Designing a minibinder against a WYL domain protein

An arginine stands on a strand of the target, a positive charge at a site otherwise rich in aromatic rings and leucines. The target is a WYL domain-containing protein from Bacteroidota, possibly a single domain of it, and the binder is a helical miniprotein of 85 residues. All structures and binding outcomes here are computed predictions, and none comes from an assay.

Target sequence: MSTTYTPVDQDIMEYLEAEKNSLSTRVFYFGTGTELKEIKGKVTDLERKNSYEYYLKFDSGNEVRIDRIISYNLKPGPAYDEYDAYGLQCLTCQAGYDF

Starting binder sequence: SLHMTDKEVKILMMPYRQDFLKLVNKEGLSPKEAKAVLKKKFFAQFGDIDSGIVDYFLDGVEDPNITRKQEMEVVNVMKVAIANN

This is the structural model for those sequences.
Amino acid sequence: MSTTYTPVDQDIMEYLEAEKNSLSTRVFYFGTGTELKEIKGKVTDLERKNSYEYYLKFDSGNEVRIDRIISYNLKPGPAYDEYDAYGLQCLTCQAGYDF
Amino acid sequence: SLHMTDKEVKILMMPYRQDFLKLVNKEGLSPKEAKAVLKKKFFAQFGDIDSGIVDYFLDGVEDPNITRKQEMEVVNVMKVAIANN
Repeated sequence: MSTTYTPVDQDIMEYLEAEKNSLSTRVFYFGTGTELKEIKGKVTDLERKNSYEYYLKFDSGNEVRIDRIISYNLKPGPAYDEYDAYGLQCLTCQAGYDF
Repeated sequence: SLHMTDKEVKILMMPYRQDFLKLVNKEGLSPKEAKAVLKKKFFAQFGDIDSGIVDYFLDGVEDPNITRKQEMEVVNVMKVAIANN
């Protein structure tokens, strides 16, 4: 994964903030490099850090940088196109493999 | 009926594959047992879609060697089936 934050479209940020109204949100995202990671929990906040970097916050205290979100409750996230470049087979076999 | 974009249907395969792998690798189910669990989940999520179409979807979810072409074939079938239910 790049350390450089990519700005996220405002409409996607609004959809992510609206997850505060859901009982639970299942998020798939890239961890270190292109590692496929998953978190499921209650979204509590969309928090800005370091100028324009935004994080989706969970009641567990965990947080996910939103530009690395692949999907959230089956909706496409900002990093979906990057995931789609790997395809289902590639992520299972290499960088996205996470059991 | 639920109308999903191509992107939304493609996204659907990823969490189902991750659930399949967890059922087999962490919970010790056979592939057949795991697909049976996921088939019930699919019906709960999307309604009474043709059983054979759901089997086709789950065969794609199970296939570690699925190509991008094969993945898109599954996506197109599922998009139509979900929209028509």

The binder lays its first helix across the target's strand residues Arg26, Phe28 and Leu36 and its helical residues Tyr80 and Tyr83. The binder's fourth helix and the loop before it meet the target's Asp84 and Leu88. Each trial mutates the running best, at first the starting design, and is compared with it.

1. If we swap in D19L, does the binder hold the target any differently? Yes, it is predicted to lose much of its hold. In the first helix, the binder's Asp19 forms a salt bridge with the target's Arg26. Leucine is similar in size but cannot pair with a charge, and the variant has no reliable modelled position on the target. The salt bridge probably helps locate the helix. Asp19 stays.

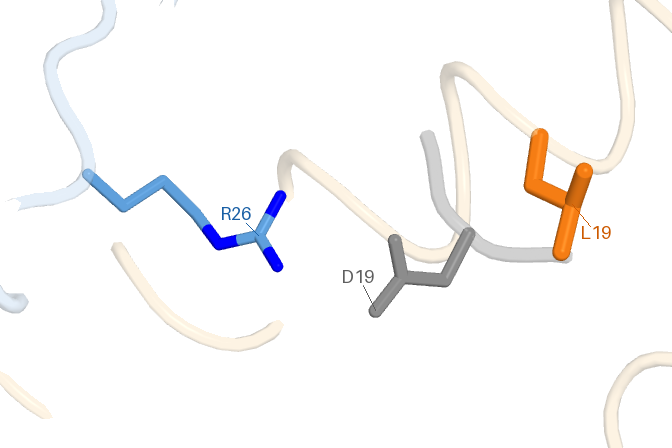
D19L beside the target's Arg26, with the old side chain in gray, the new one in orange and target residues in blue. Dashes in these pictures mark polar contacts in a single prediction; the text goes by what most predictions agree on, which may be fewer bonds.

2. Up, down or flat: predicted binding after R68T? Far down. From the fourth helix, the binder's Arg68 makes a salt bridge to the target's Asp84 and a hydrogen bond to its backbone. Threonine is short and neutral, so it likely replaces neither, and no dependable placement emerges. Arg68 stays.

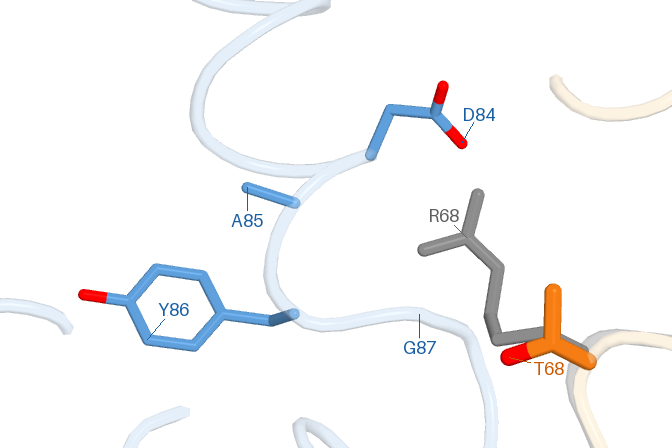
R68T laid onto the earlier design's pose, with target residues Asp84, Ala85, Tyr86 and Gly87.

3. Would you expect I66L to loosen the binder's hold? No, the predicted hold is about unchanged. The binder's loop residue Ile66 rests against the target's Leu88, while leucine only grazes Leu88 and Gln89. Close packing here seems dispensable, at least with another hydrophobic side chain in place. A tie leaves the running best as it is.

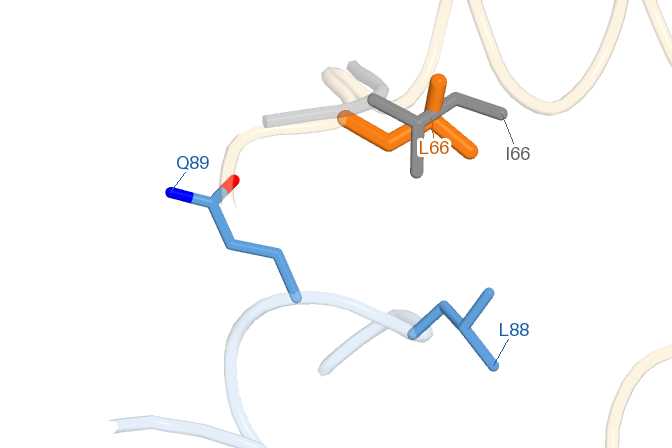
I66L with the target's Leu88 and Gln89.

4. Does D19W+T67Y change how the binder holds on? Yes, the predicted hold is far weaker. Tryptophan removes the binder's salt bridge to the target's Arg26, and tyrosine replaces a loop threonine that just brushes the target's Gln89. The variant cannot be placed with confidence. The lost charge pair fits trial 1, but either bulky ring could contribute. Both mutations are dropped.

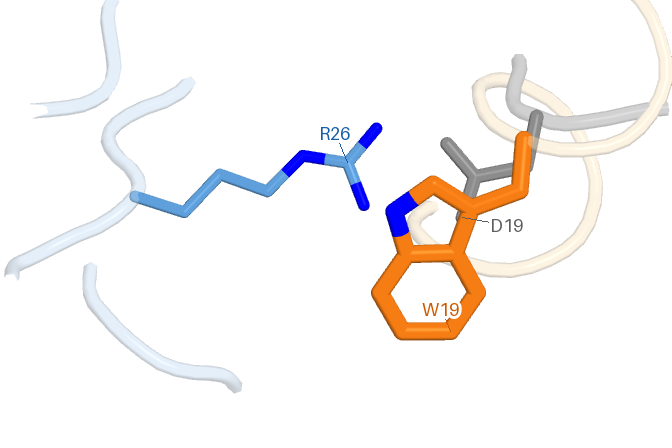
D19W laid onto the earlier design's pose, beside the target's Arg26.

5. Is predicted binding up, down or flat after Q18Y? Up. The binder's Gln18, in the first helix, lies against the target's Phe28 and Leu36. Tyrosine keeps these contacts and extends to Glu38, Tyr97 and Phe99. The binder's Leu21, Lys22 and Lys26 also gain contacts with that terminal loop of the target, though its Pro15 leaves the target's Leu74. A broad ring appears to bridge the strands and the aromatic loop. Q18Y joins the running best.

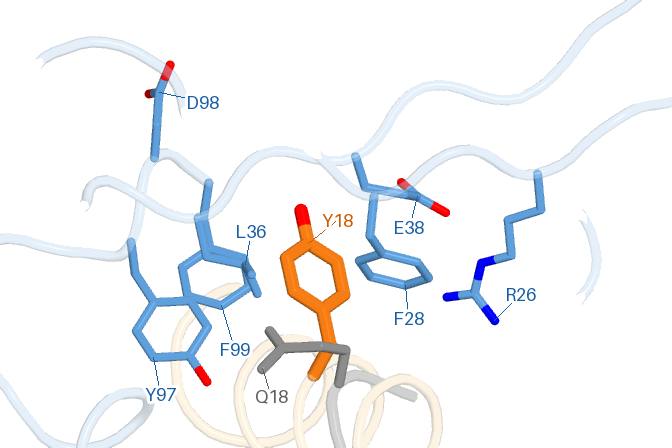
Q18Y among target residues including Phe28, Leu36, Glu38, Tyr97 and Phe99.

6. Would you expect Y18M to loosen the hold? Yes, it is predicted to loosen. Methionine still meets the target's Phe28, Leu36 and Tyr97 but misses Glu38 and Phe99, and the binder's Leu21 and Lys26 also part from the target's Phe99. A slim, flexible hydrophobic chain probably fills this space less well than a flat ring. Tyr18 stays.

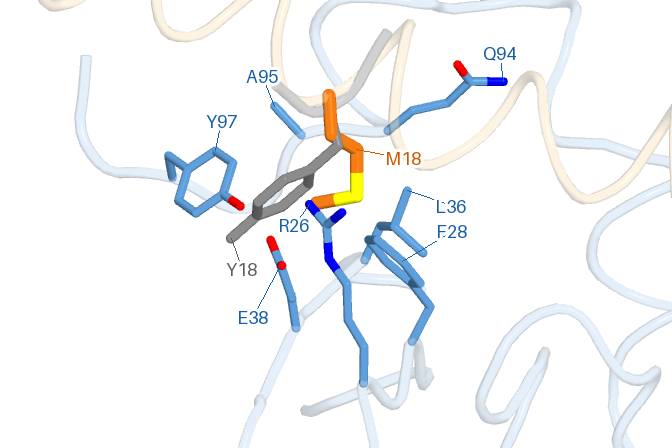
Y18M with target residues including Phe28, Leu36, Glu38 and Tyr97.

7. With M13E swapped in, does the binder hold on differently? Yes, it is predicted to lose a great deal of hold. The binder's Met13, in the first helix, leans on the target's Leu88, whereas glutamate finds no lasting partner. The binder's Pro64 gains contact with that leucine, but its Arg17 loses a hydrogen bond there and its Ile66 loses its packing. A charge likely suits this greasy spot poorly. Met13 stays.

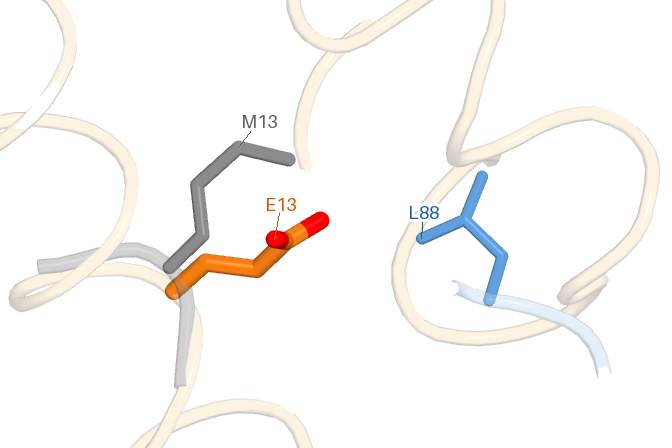
M13E beside the target's Leu88.

8. Up, down or flat: computed binding after K7L? Flat. Early in the first helix, the binder's Lys7 lies against the target's Pro76 and Tyr80, and leucine does the same. The binder's Ile11 also picks up the target's Lys75. Lysine's hydrocarbon stem may matter more here than its charge. The running best keeps Lys7.

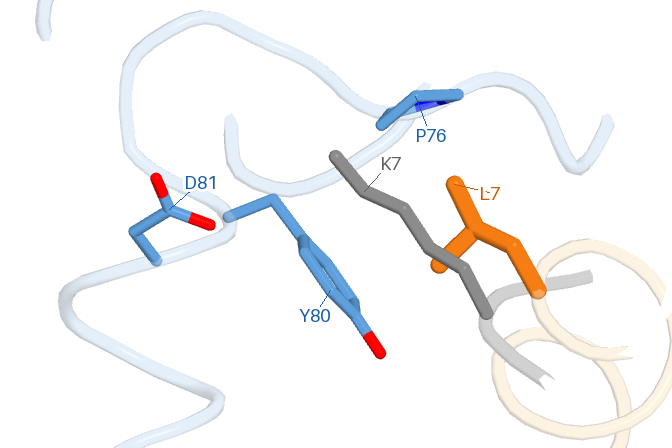
K7L with the target's Pro76, Tyr80 and Asp81.

9. Should E71A loosen the binder's hold? Yes, the prediction is a looser hold. The binder's Glu71, in the fourth helix, touches the target's Leu88 and hydrogen-bonds to its backbone. Alanine makes no stable contact, and the binder's Met13 and Arg17 lose Leu88 too. The longer polar side chain may help organize the group around that leucine. Glu71 stays.

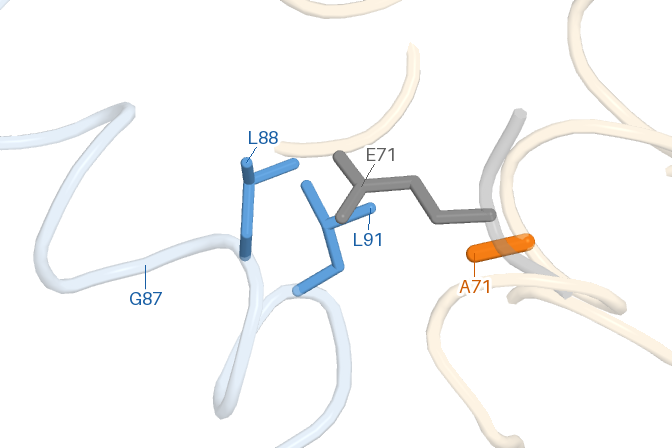
E71A with the target's Gly87, Leu88 and Leu91.

10. If we swap in P64L, is the hold any different? Not really, it is predicted to be much as before. The binder's loop residue Pro64 makes a backbone hydrogen bond to the target's Thr92, and leucine packs against Thr92 instead. The binder's Met13 and Arg17 lose contacts with the target's Leu88, as does its Lys26 with Phe99, so such losses alone need not explain a setback. Pro64 stays.

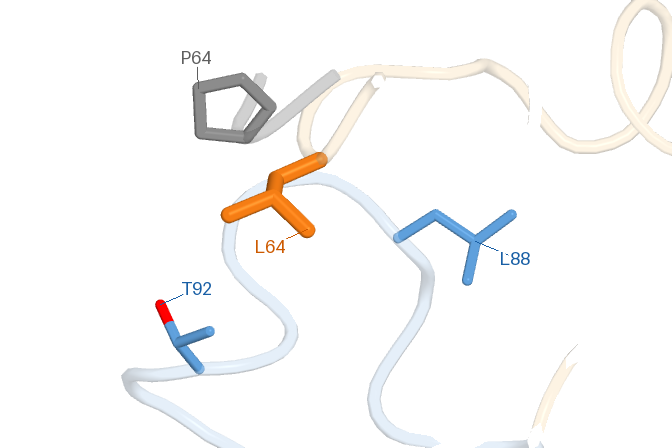
P64L with the target's Leu88 and Thr92.

11. Where does predicted binding go after M14T+Q45I: up, down or flat? Far down. The binder's Met14 reaches from the first helix to the target's Phe28, Ile70 and Tyr83, while its Gln45, in the second helix, only skims the target's Leu74. The variant has no trustworthy placement. Threonine may be too short for that hydrophobic cluster, but the two effects cannot be separated. Neither mutation is kept.

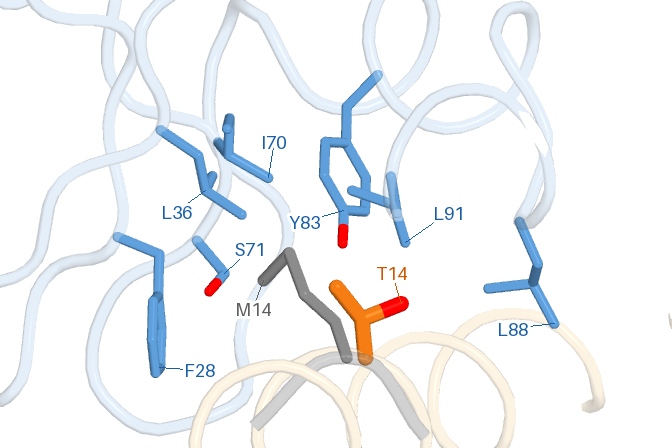
M14T among target residues including Phe28, Leu36, Ile70 and Tyr83.

12. Would you expect P31K+E62D to loosen the hold? No, it is predicted to tighten. These binder positions, in the second and third helices, make no steady contact with the target before or after. Elsewhere, the binder's Ile11 trades the target's Pro76 for Tyr83, and its Arg68 gains packing on Asp84 while losing a hydrogen bond to Ala85. These shifts do not explain the gain, and neither mutation can be credited alone. Both join the running best.

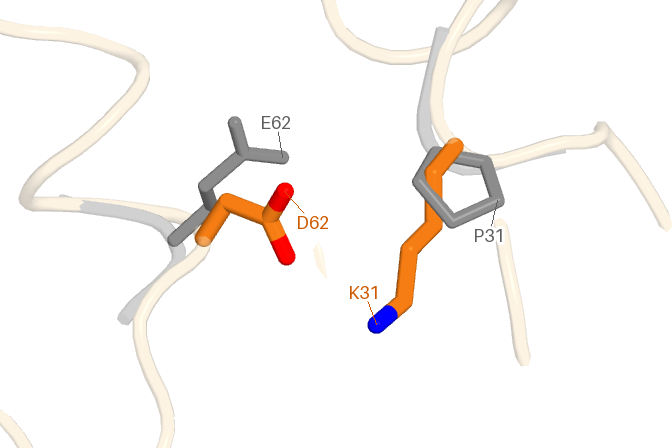
P31K+E62D, with no target residue close enough to be drawn.

13. Does the binder hold on differently with P15E? Yes, it is predicted to hold on better. The binder's Pro15 touches the target's Phe28. Glutamate keeps that contact, reaches Leu74 and forms a salt bridge with Arg26, joining the binder's Asp19 a helical turn away. The binder's Ile11 leaves the target's Tyr83 for Ser71, Lys75 and Pro76. The added charge pair is a likely cause, and removing a proline may also steady the first helix. P15E is carried forward.

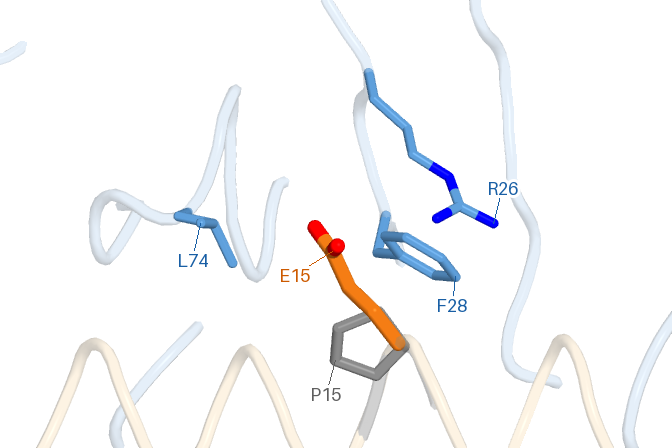
P15E with the target's Arg26, Phe28 and Leu74.

14. Up, down or flat: predicted binding after E15P+S51D? Far down. Proline still touches the target's Phe28 and Leu74, but the salt bridge from position 15 to its Arg26 is gone, and the binder's Ile11 and Met13 shed contacts. Position 51, in the binder's third helix, has no steady target partner as serine or aspartate. Undoing trial 13 plausibly accounts for part of the drop, and S51D may add to it. Both are dropped.

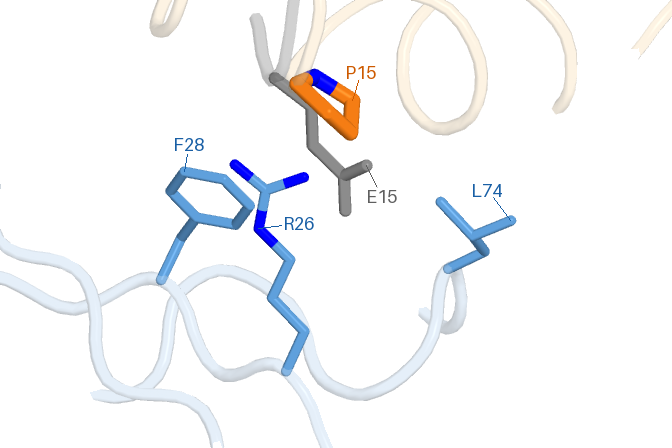
E15P with the target's Arg26, Phe28 and Leu74.

15. Would P64H loosen the binder's hold? No, the computed hold is about the same. The binder's Pro64 now only brushes the target's Gln89 and Thr92. Histidine packs against the target's Gln94 and hydrogen-bonds to it, while the binder's Lys26 loses its bond to the target's Phe99. As in trial 10, this loop position seems tolerant. Pro64 stays.

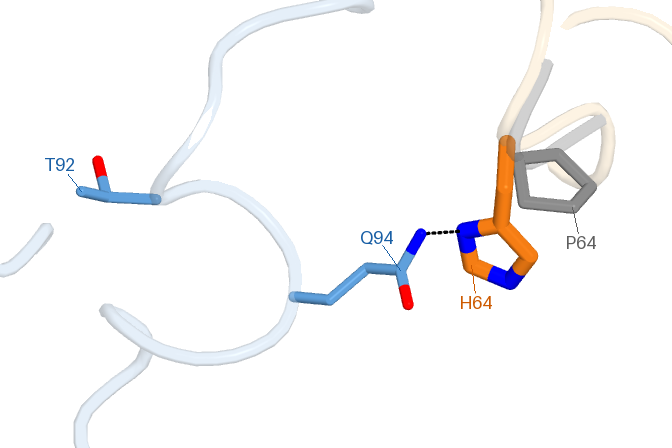
P64H with the target's Thr92 and Gln94.

16. If we swap in E15Y, does the hold change? Yes, the binder is predicted to lose hold. Tyrosine lies against the target's Arg26, Phe28 and Leu74, and hydrogen-bonds to Ser71 and the backbones of Arg26, Asn73 and Leu74. It gives up glutamate's salt bridge, however, and the binder's Arg17 and Lys26 lose contacts with the target's terminal loop. Pairing with the arginine's charge appears to be worth more than these added contacts. Glu15 stays.

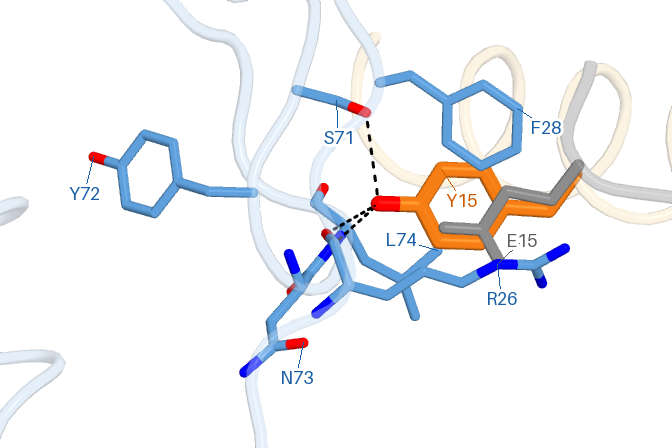
E15Y with target residues including Arg26, Phe28, Ser71, Asn73 and Leu74.

17. Is predicted binding up, down or flat after K7N+M14N? Down. At binder position 7, asparagine keeps the target's Tyr80 but loses Pro76. At position 14 it keeps Tyr83 but loses Phe28, Leu36 and Ile70. Short polar side chains probably cover these nonpolar surfaces poorly, though the loss cannot be assigned to either alone. Neither mutation is kept.

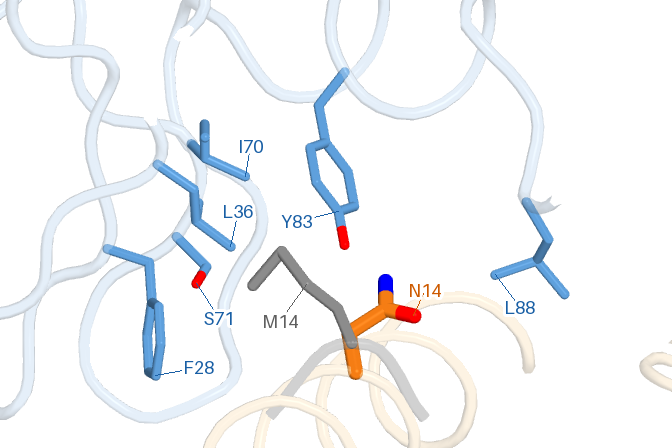
M14N among target residues including Phe28, Leu36, Ile70 and Tyr83.

18. Would you expect Y18F to loosen the hold? No, the predicted hold is essentially unchanged. Phenylalanine meets the same target residues as tyrosine (Phe28, Leu36, Glu38, Tyr97 and Phe99) and loses only a hydrogen bond to the backbone of Asp98. Together with trials 5 and 6, this suggests that the ring matters more than the hydroxyl. Tyr18 stays.

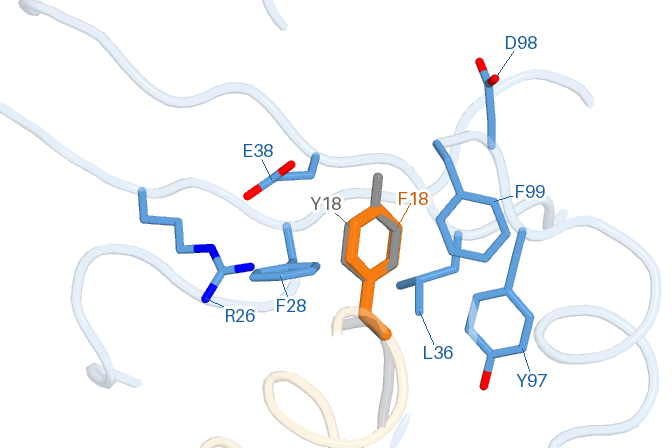
Y18F among target residues including Phe28, Leu36, Tyr97, Asp98 and Phe99.

The best design overall comes from trial 13 and carries P15E+Q18Y+P31K+E62D. It is predicted to bind far better than the starting design, with a confidently modelled interface.

Final binder sequence: SLHMTDKEVKILMMEYRYDFLKLVNKEGLSKKEAKAVLKKKFFAQFGDIDSGIVDYFLDGVDDPNITRKQEMEVVNVMKVAIANN

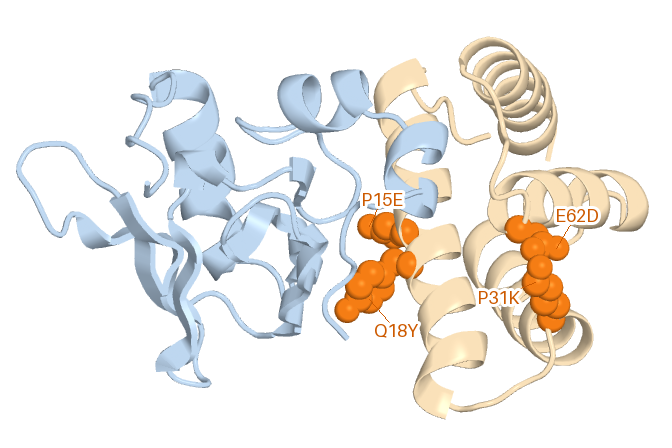
The whole final complex, with the target in pale blue, the binder in pale orange and side chains that differ from the start as orange spheres.

What does this target want from a binder? The predictions favor a first helix that offers acidic side chains at positions 15 and 19 to the target's Arg26. They favor an aromatic ring at binder position 18, tyrosine or phenylalanine, between the target's Phe28 and Leu36 and its Tyr97 and Phe99. A long hydrophobic side chain at binder position 14 appears to suit the target's Phe28, Ile70 and Tyr83, although that position is only tested alongside other mutations.

Across the site, the predictions favor the binder's Met13 and Glu71 around the target's Leu88, and its Arg68 reaching the target's backbone at Asp84 and Ala85. Binder positions 7, 64 and 66 accept the single mutations tried with little predicted change, and the benefit of P31K+E62D remains unexplained. The changes the predictions advise against are removing either acid facing the target's Arg26, placing a negative charge at binder position 13, giving up the ring at 18, and shortening the side chains at 68, 71 and probably 14.